# Binding a Leptospira PemK/MazF family toxin

The target, a type II toxin-antitoxin system toxin: MIKGDIGLFELPRQGGHEQEGMRPAIIVSYQNNCNHNMLMVIPITSNLTATRYPNTIELIPSTENGLTKPSIALIFQLRSISKNRFKKHLGKLSLQDLNYINLNMKALLQI

The starting design, a 76-residue minibinder: SKALNVFMKMAKGYMKMLPPKDFFEFLVPLVQLVVDLMGLDNKLFNEFKKEAKKHENDKKKALKIFEKYMKKILAN

Predicted complex (target, then binder):
Amino acid sequence: MIKGDIGLFELPRQGGHEQEGMRPAIIVSYQNNCNHNMLMVIPITSNLTATRYPNTIELIPSTENGLTKPSIALIFQLRSISKNRFKKHLGKLSLQDLNYINLNMKALLQI
Amino acid sequence: SKALNVFMKMAKGYMKMLPPKDFFEFLVPLVQLVVDLMGLDNKLFNEFKKEAKKHENDKKKALKIFEKYMKKILAN
Repeated sequence: MIKGDIGLFELPRQGGHEQEGMRPAIIVSYQNNCNHNMLMVIPITSNLTATRYPNTIELIPSTENGLTKPSIALIFQLRSISKNRFKKHLGKLSLQDLNYINLNMKALLQI
Repeated sequence: SKALNVFMKMAKGYMKMLPPKDFFEFLVPLVQLVVDLMGLDNKLFNEFKKEAKKHENDKKKALKIFEKYMKKILAN
């Protein structure tokens, strides 16, 4: 599990009535030489109306990224999650998409 | 700074939800992400991790150490 990987995660509920089992997410924390149980991730949705929100990036499905539908990276939902929630590797972001994700994270975090 | 306020609000939110060890384990990848996005080496991240580990059972001390290191990181 390294930065830029897309995995299938069992995402816990965020205080609402959302019934989300398995969802794709981008790993954005760096794990080299780190033995901690928590990751920073960005959830992905195939609900394209999410482009109405700021800090979203459209992801085009590819063999490399393992997505099967046009999808949206929800940078504004950047969150921490346990490594134990990682269930399956799906693929890896292109360098271009990872660069867009990084720029949007910097804007969100005001850095 | 605006950035420090963002991180402190986020950390305080997680502090209310998480027990002490889980809160410490949340702070580590967050600091690493910030260091990485700013293009810094891992010196400050490693120092933060070492100092904060000593207080993994004390969320208030871990938060103070987080704030101390975030100030140093954001000043670069």

The site spans a target helix (N102 to L109), the tail after it (Q110, I111), and strands and loops that include V28 to M40 and L78 to S80. The binder meets it mainly with helices 1 and 2.

All structures and outcomes here are predictions, with no affinity measurements behind them. Each step mutates the template, the best design so far, and is compared with it.

## The target's C-terminal end and S80

Step 1. Binder F7, in helix 1, rests on target L109 and I111. Is F7L predicted to improve on the template?

Result: Yes, an improvement, and F7L is carried forward. L7 only grazes target L109, while binder K2 now meets target Q110. A smaller hydrophobic side chain may let the helix settle more comfortably.

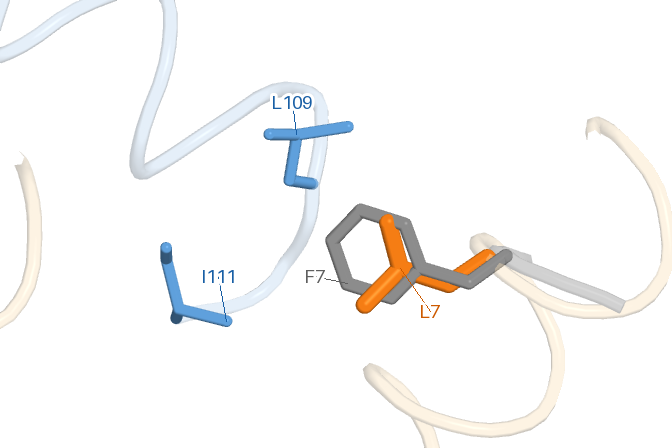
F7L beside target L109 and I111, with the old side chain gray, the new one orange and target residues blue. These views use one predicted model apiece and draw its polar contacts as dashes; the discussion ignores those that don't recur across predictions.

Step 2. Binder A3 (helix 1) touches target Q110, and F26 (helix 2) touches target S80. Would predicted binding be better or worse after A3Q and F26Y?

Result: Far worse. Q3 also reaches target I111, and Y26 adds target M38 and a backbone hydrogen bond to S80. Added contacts do not explain the loss, and either mutation could be responsible.

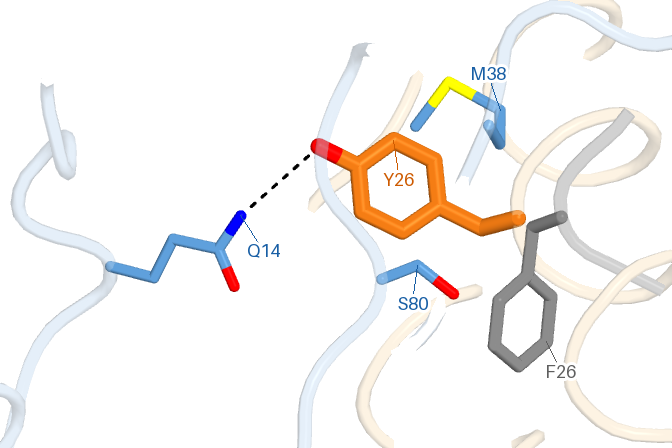
F26Y with target Q14, M38 and S80.

Step 3. Binder M10 (helix 1) grazes target L109, and L37 (helix 2) nestles against target N102, M105, K106 and I111. Are M10W and L37Y likely to reinforce the interaction?

Result: No, likely much undermined. W10 reaches target M40 and L78. Y37 hydrogen-bonds to target N102 but leaves I111, and binder D36 loses its salt bridge to target K3. One or both large rings may crowd the interface.

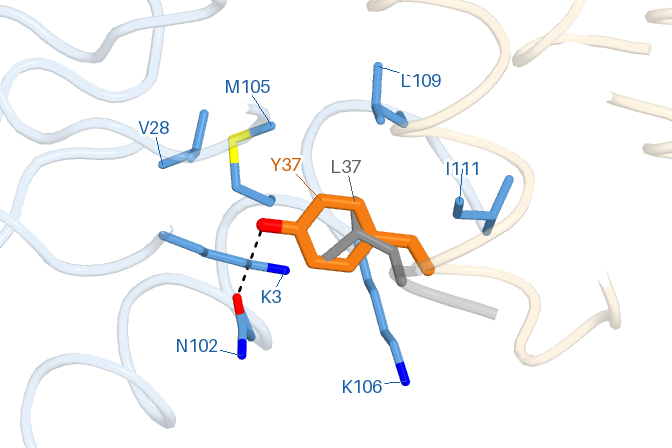
L37Y with target K3, V28, N102, M105, K106, L109 and I111.

## Around target H36, M40 and S80

Step 4. Binder K49, in helix 3, leans on target H36. Would K49N make a stronger or weaker predicted binder?

Result: Neither; it seems equivalent, so the template stands. The shorter N49 hardly reaches H36, suggesting that this contact matters little.

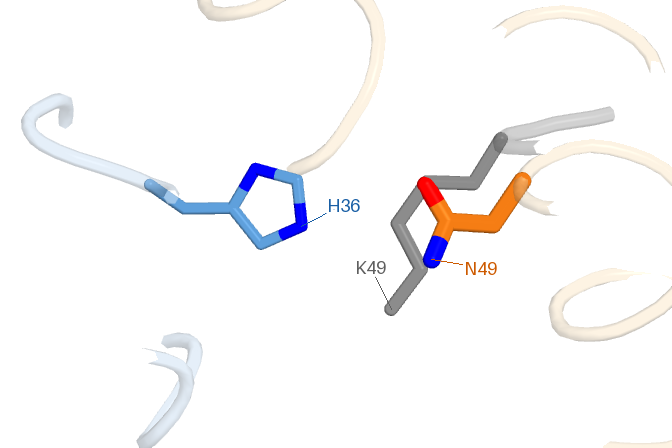
K49N beside target H36.

Step 5. Binder F26 lies against target S80. After F26D, is the binder expected to attach better?

Result: No, about as before, and F26 stays. D26 hydrogen-bonds to S80, so a polar contact can apparently stand in for the ring.

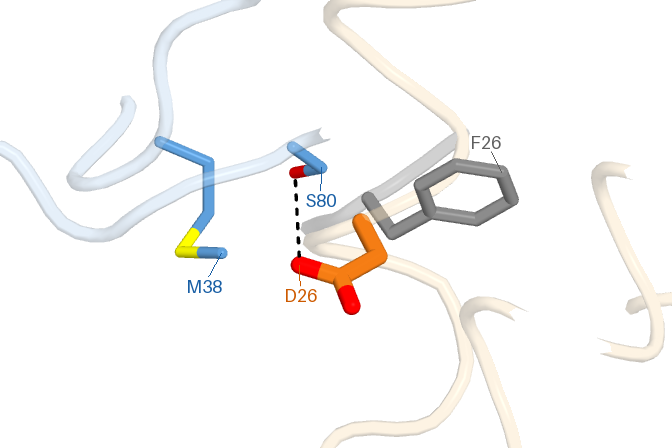
F26D with target M38 and S80.

Step 6. Binder L30 (helix 2) brushes target M40, and F45 (helix 3) has no lasting target contact. Are L30F and F45L together predicted to be an improvement?

Result: Yes, and both join the template. F30 packs against M40, while L45 stays off the target. An aromatic ring suits methionine, but F45L could instead be helping through the binder's own packing.

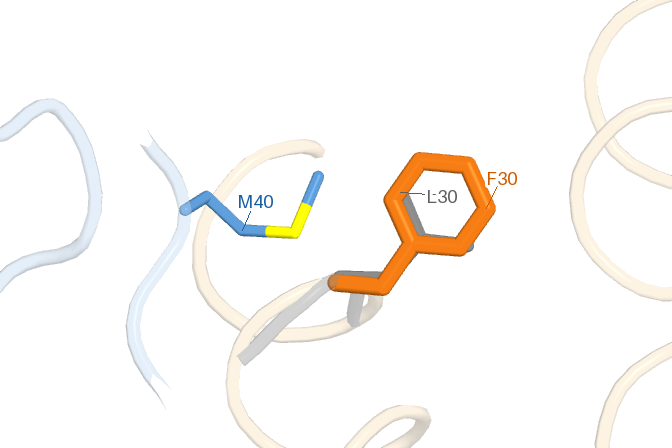
L30F beside target M40.

Step 7. Binder M17 (helix 1) makes no stable target contact, and P29 (helix 2) touches target S29 and M38. Would predicted binding be better or worse after M17K and P29D?

Result: Better, and both are kept. K17 remains clear of the target. D29 hydrogen-bonds to target H36 and the L39 backbone, makes a backbone hydrogen bond to target S29, and contacts M40. Binder K21 also bonds to the target N35 backbone. Aspartate offers hydrogen-bonding groups that proline lacks, a plausible explanation, though neither mutation is tested alone.

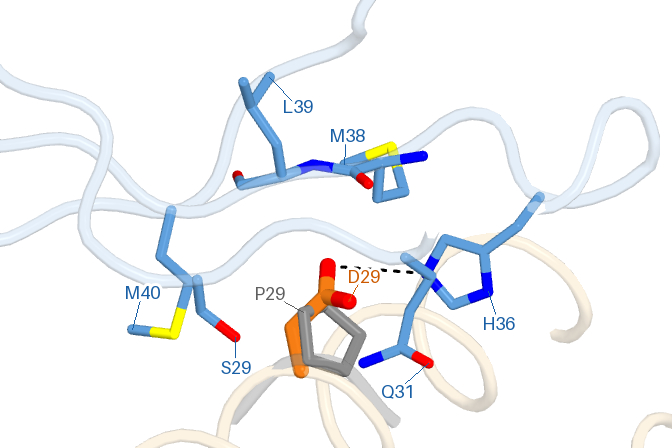
P29D with target S29, Q31, H36, M38, L39 and M40.

Step 8. Binder A3 still touches target Q110, and F26 target S80. Are A3M and F26E likely to reinforce the interaction?

Result: No, likely undermined by a wide margin. M3 extends to target I111 and E26 hydrogen-bonds to S80, but binder Y14, K21 and E25 lose hydrogen bonds to the target backbone. As in step 2, position 3 grows, making bulk there a suspect, though position 26 changes both times too.

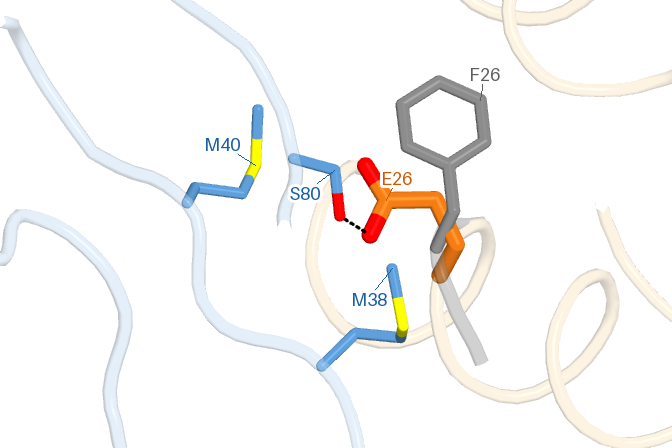
F26E with target M38, M40 and S80.

Step 9. Binder L33, in helix 2, sits among target V28, M40, L78 and M105. Would L33Y make a stronger or weaker predicted binder?

Result: Much weaker, it seems. Y33 loses L78, and binder Y14 shifts its hydrogen bond from the backbone of target S80 to that of L78. This hydrophobic pocket probably fits leucine's shape better than a ring tipped with a hydroxyl.

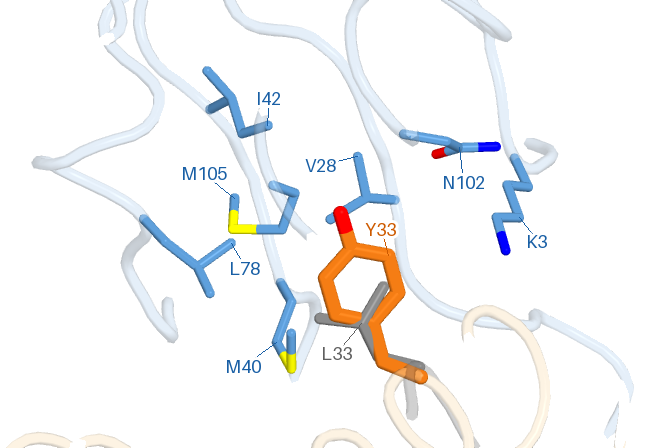
L33Y with target K3, V28, M40, I42, L78, N102 and M105.

## The target's tail

Step 10. Binder L74, in helix 4, just reaches target I111. After L74V, is the binder expected to attach better?

Result: No, about as before, so L74 stays. V74 makes the same marginal contact, which probably contributes little.

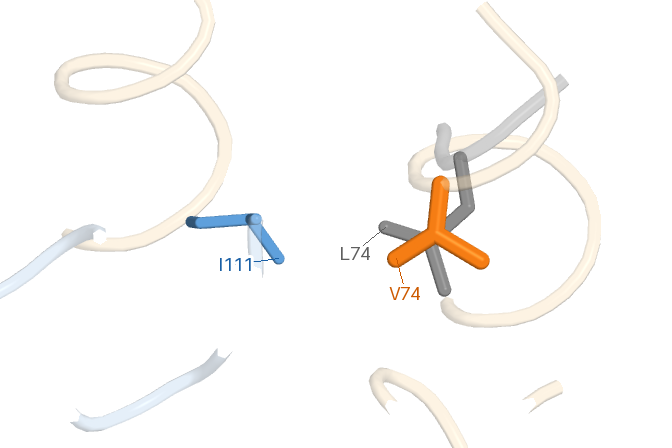
L74V beside target I111.

Step 11. Binder A3 rests on target Q110. Is A3S predicted to improve on the template?

Result: No, roughly equal, and A3 stays. S3 hydrogen-bonds to the Q110 backbone. Tolerance of serine fits the idea that this position prefers small residues.

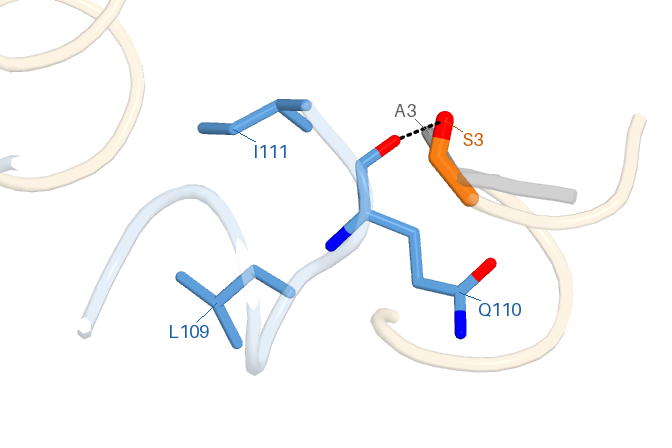
A3S with target L109, Q110 and I111.

## The face of helix 2

Step 12. Binder E25 touches target H36 and M38 and hydrogen-bonds to the backbones of N37 and M38. Would predicted binding be better or worse after E25R?

Result: Worse. R25 keeps only the H36 contact, and binder K21 loses its bond to target N35. Glutamate can accept hydrogen bonds from backbone NH groups, a role arginine's side chain probably cannot fill.

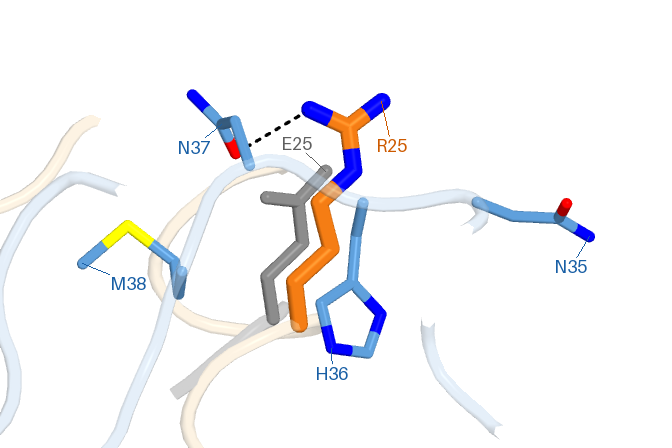
E25R with target N35, H36, N37 and M38.

Step 13. Binder L7 contacts target L109, and F26 target S80. Are L7M and F26M likely to reinforce the interaction?

Result: No, likely left as is, and neither is kept. M7 adds target I111, M26 retains S80, and binder F30 loses target M40. Flexible hydrophobic side chains seem acceptable here, at least as a pair.

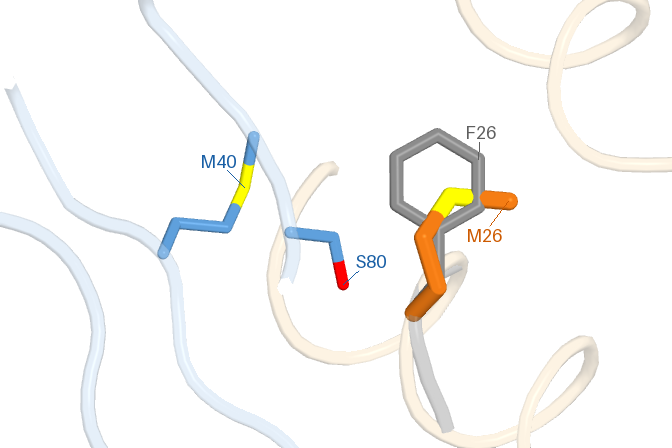
F26M with target M40 and S80.

Step 14. Binder L33 occupies the pocket of target V28, M40, L78 and M105, while K49 grazes target Q31. Would L33H with K49H make a stronger or weaker predicted binder?

Result: Far weaker, it seems. H49 meets target C34. Like Y33, H33 loses L78, and binder Y14 bonds to that residue's backbone. The resemblance to step 9 points to the polar ring in the pocket as the likelier cause.

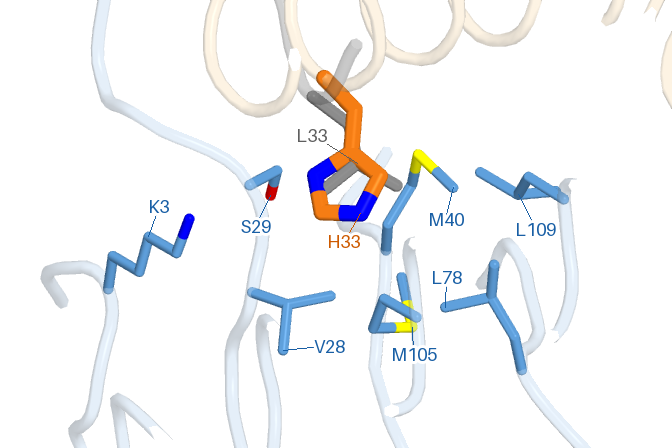
L33H with target K3, V28, S29, M40, L78, M105 and L109.

Step 15. Binder F30 lies on target M40 and L109, and the binder's last residue, N76, has no persistent target contact. After F30L and N76Q, is the binder expected to attach better?

Result: No, about as before, so the template stands. L30 keeps M40 but loses L109, and Q76 stays off the target. This weakens the case that the ring alone explains step 6.

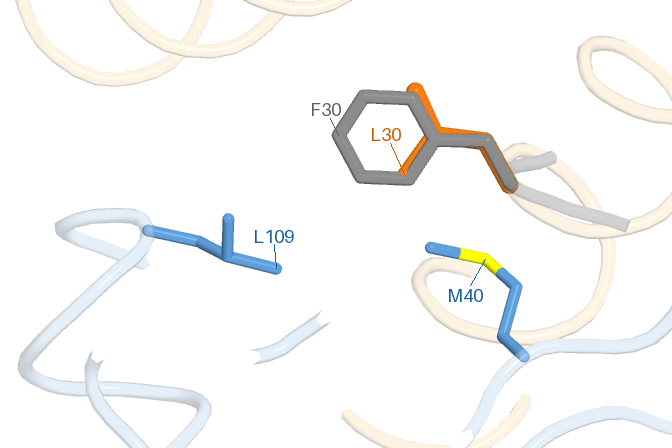
F30L with target M40 and L109.

Step 16. Binder L7 touches target L109, and L33 fills the pocket of target V28, M40, L78 and M105. Are L7K and L33A together predicted to be an improvement?

Result: No, a large step backward. The variant cannot be placed reliably on the target, so its contacts are unknown. Alanine may leave a cavity, and lysine may bring charge to a hydrophobic patch.

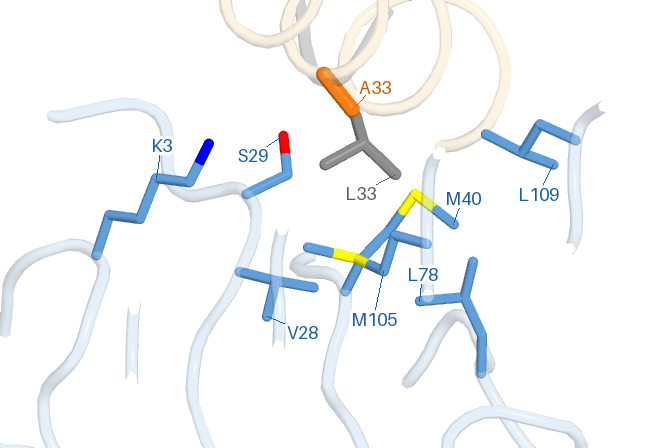
L33A, overlaid on the earlier design's pose, with target K3, V28, S29, M40, L78, M105 and L109.

## The rim of the interface

Step 17. Binder K2, in helix 1, skims target Q110. Would predicted binding be better or worse after K2S?

Result: Neither; it should be similar, and K2 stays. S2 hydrogen-bonds to Q110, but at this edge water may be an equally good partner.

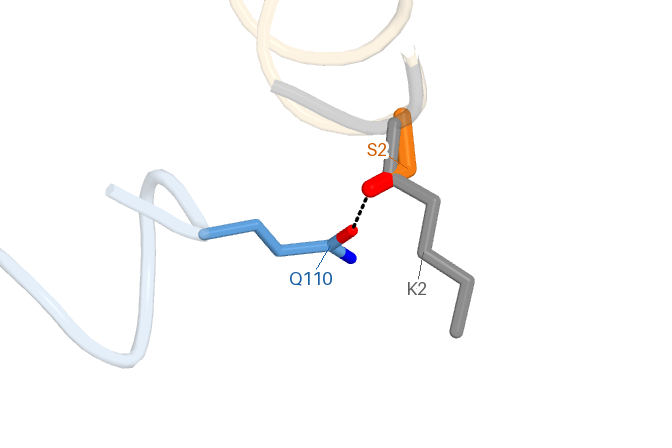
K2S beside target Q110.

Step 18. Binder K21 (helix 2) hydrogen-bonds to the target N35 backbone, and K49 grazes target Q31. Are K21N and K49V likely to reinforce the interaction?

Result: No, likely left as is, and neither is kept. N21 only brushes target N37, and V49 target C34. Binder D22 gains a hydrogen bond to N37, and F24 and E25 reach C34, perhaps offsetting the lost contacts.

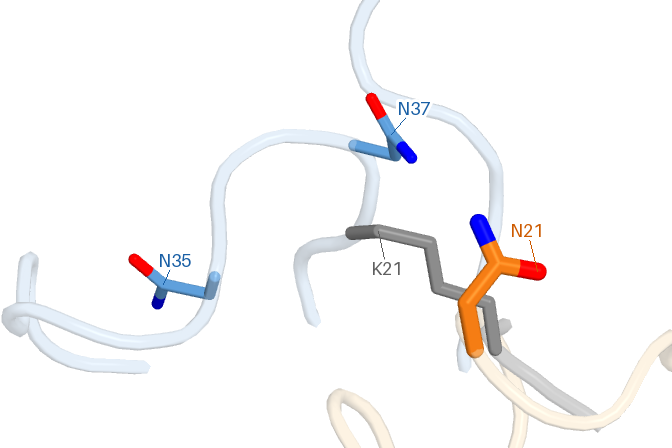
K21N with target N35 and N37.

## What this target wants

The best design carries F7L, M17K, P29D, L30F and F45L, and is predicted to bind far better than the start: SKALNVLMKMAKGYMKKLPPKDFFEFLVDFVQLVVDLMGLDNKLLNEFKKEAKKHENDKKKALKIFEKYMKKILAN

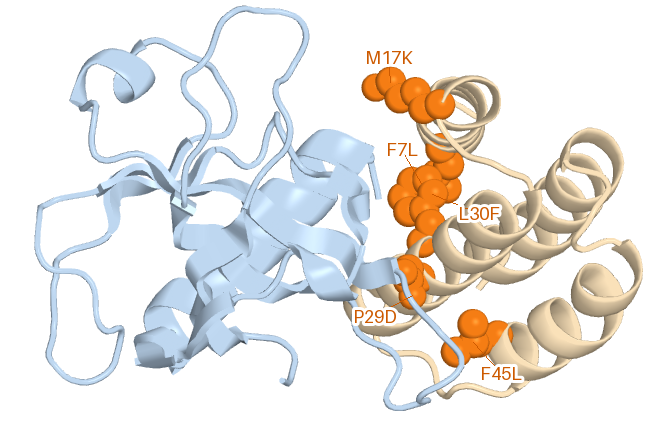
The final complex, with the target pale blue, the binder pale orange and side chains that differ from the start as orange spheres.

The predictions favor a hydrophobic core on binder helix 2: leucine at 33 against target V28, M40, L78 and M105, and phenylalanine or leucine at 30 against M40. L37 rests on the target's C-terminal helix, and its only replacement comes in a poorly faring pair. On helix 1, leucine at 7, or perhaps methionine, suits target L109.

They also favor acidic residues at binder 25 and, less certainly, 29, hydrogen-bonding along target H36 to L39. The best design retains the salt bridge from binder D36 to target K3 and the bond from binder Y14 to the target S80 backbone, though neither is tested directly. Binder positions 2, 21, 49 and 74 appear tolerant, and 26 accepts aspartate or methionine.

The predictions argue against tyrosine at binder 33 and arginine at 25. Paired mutations also cast suspicion on histidine or alanine at 33, lysine at 7, large rings at 10 or 37, and long side chains at 3. An extra hydrogen bond at the rim does not by itself improve predicted binding.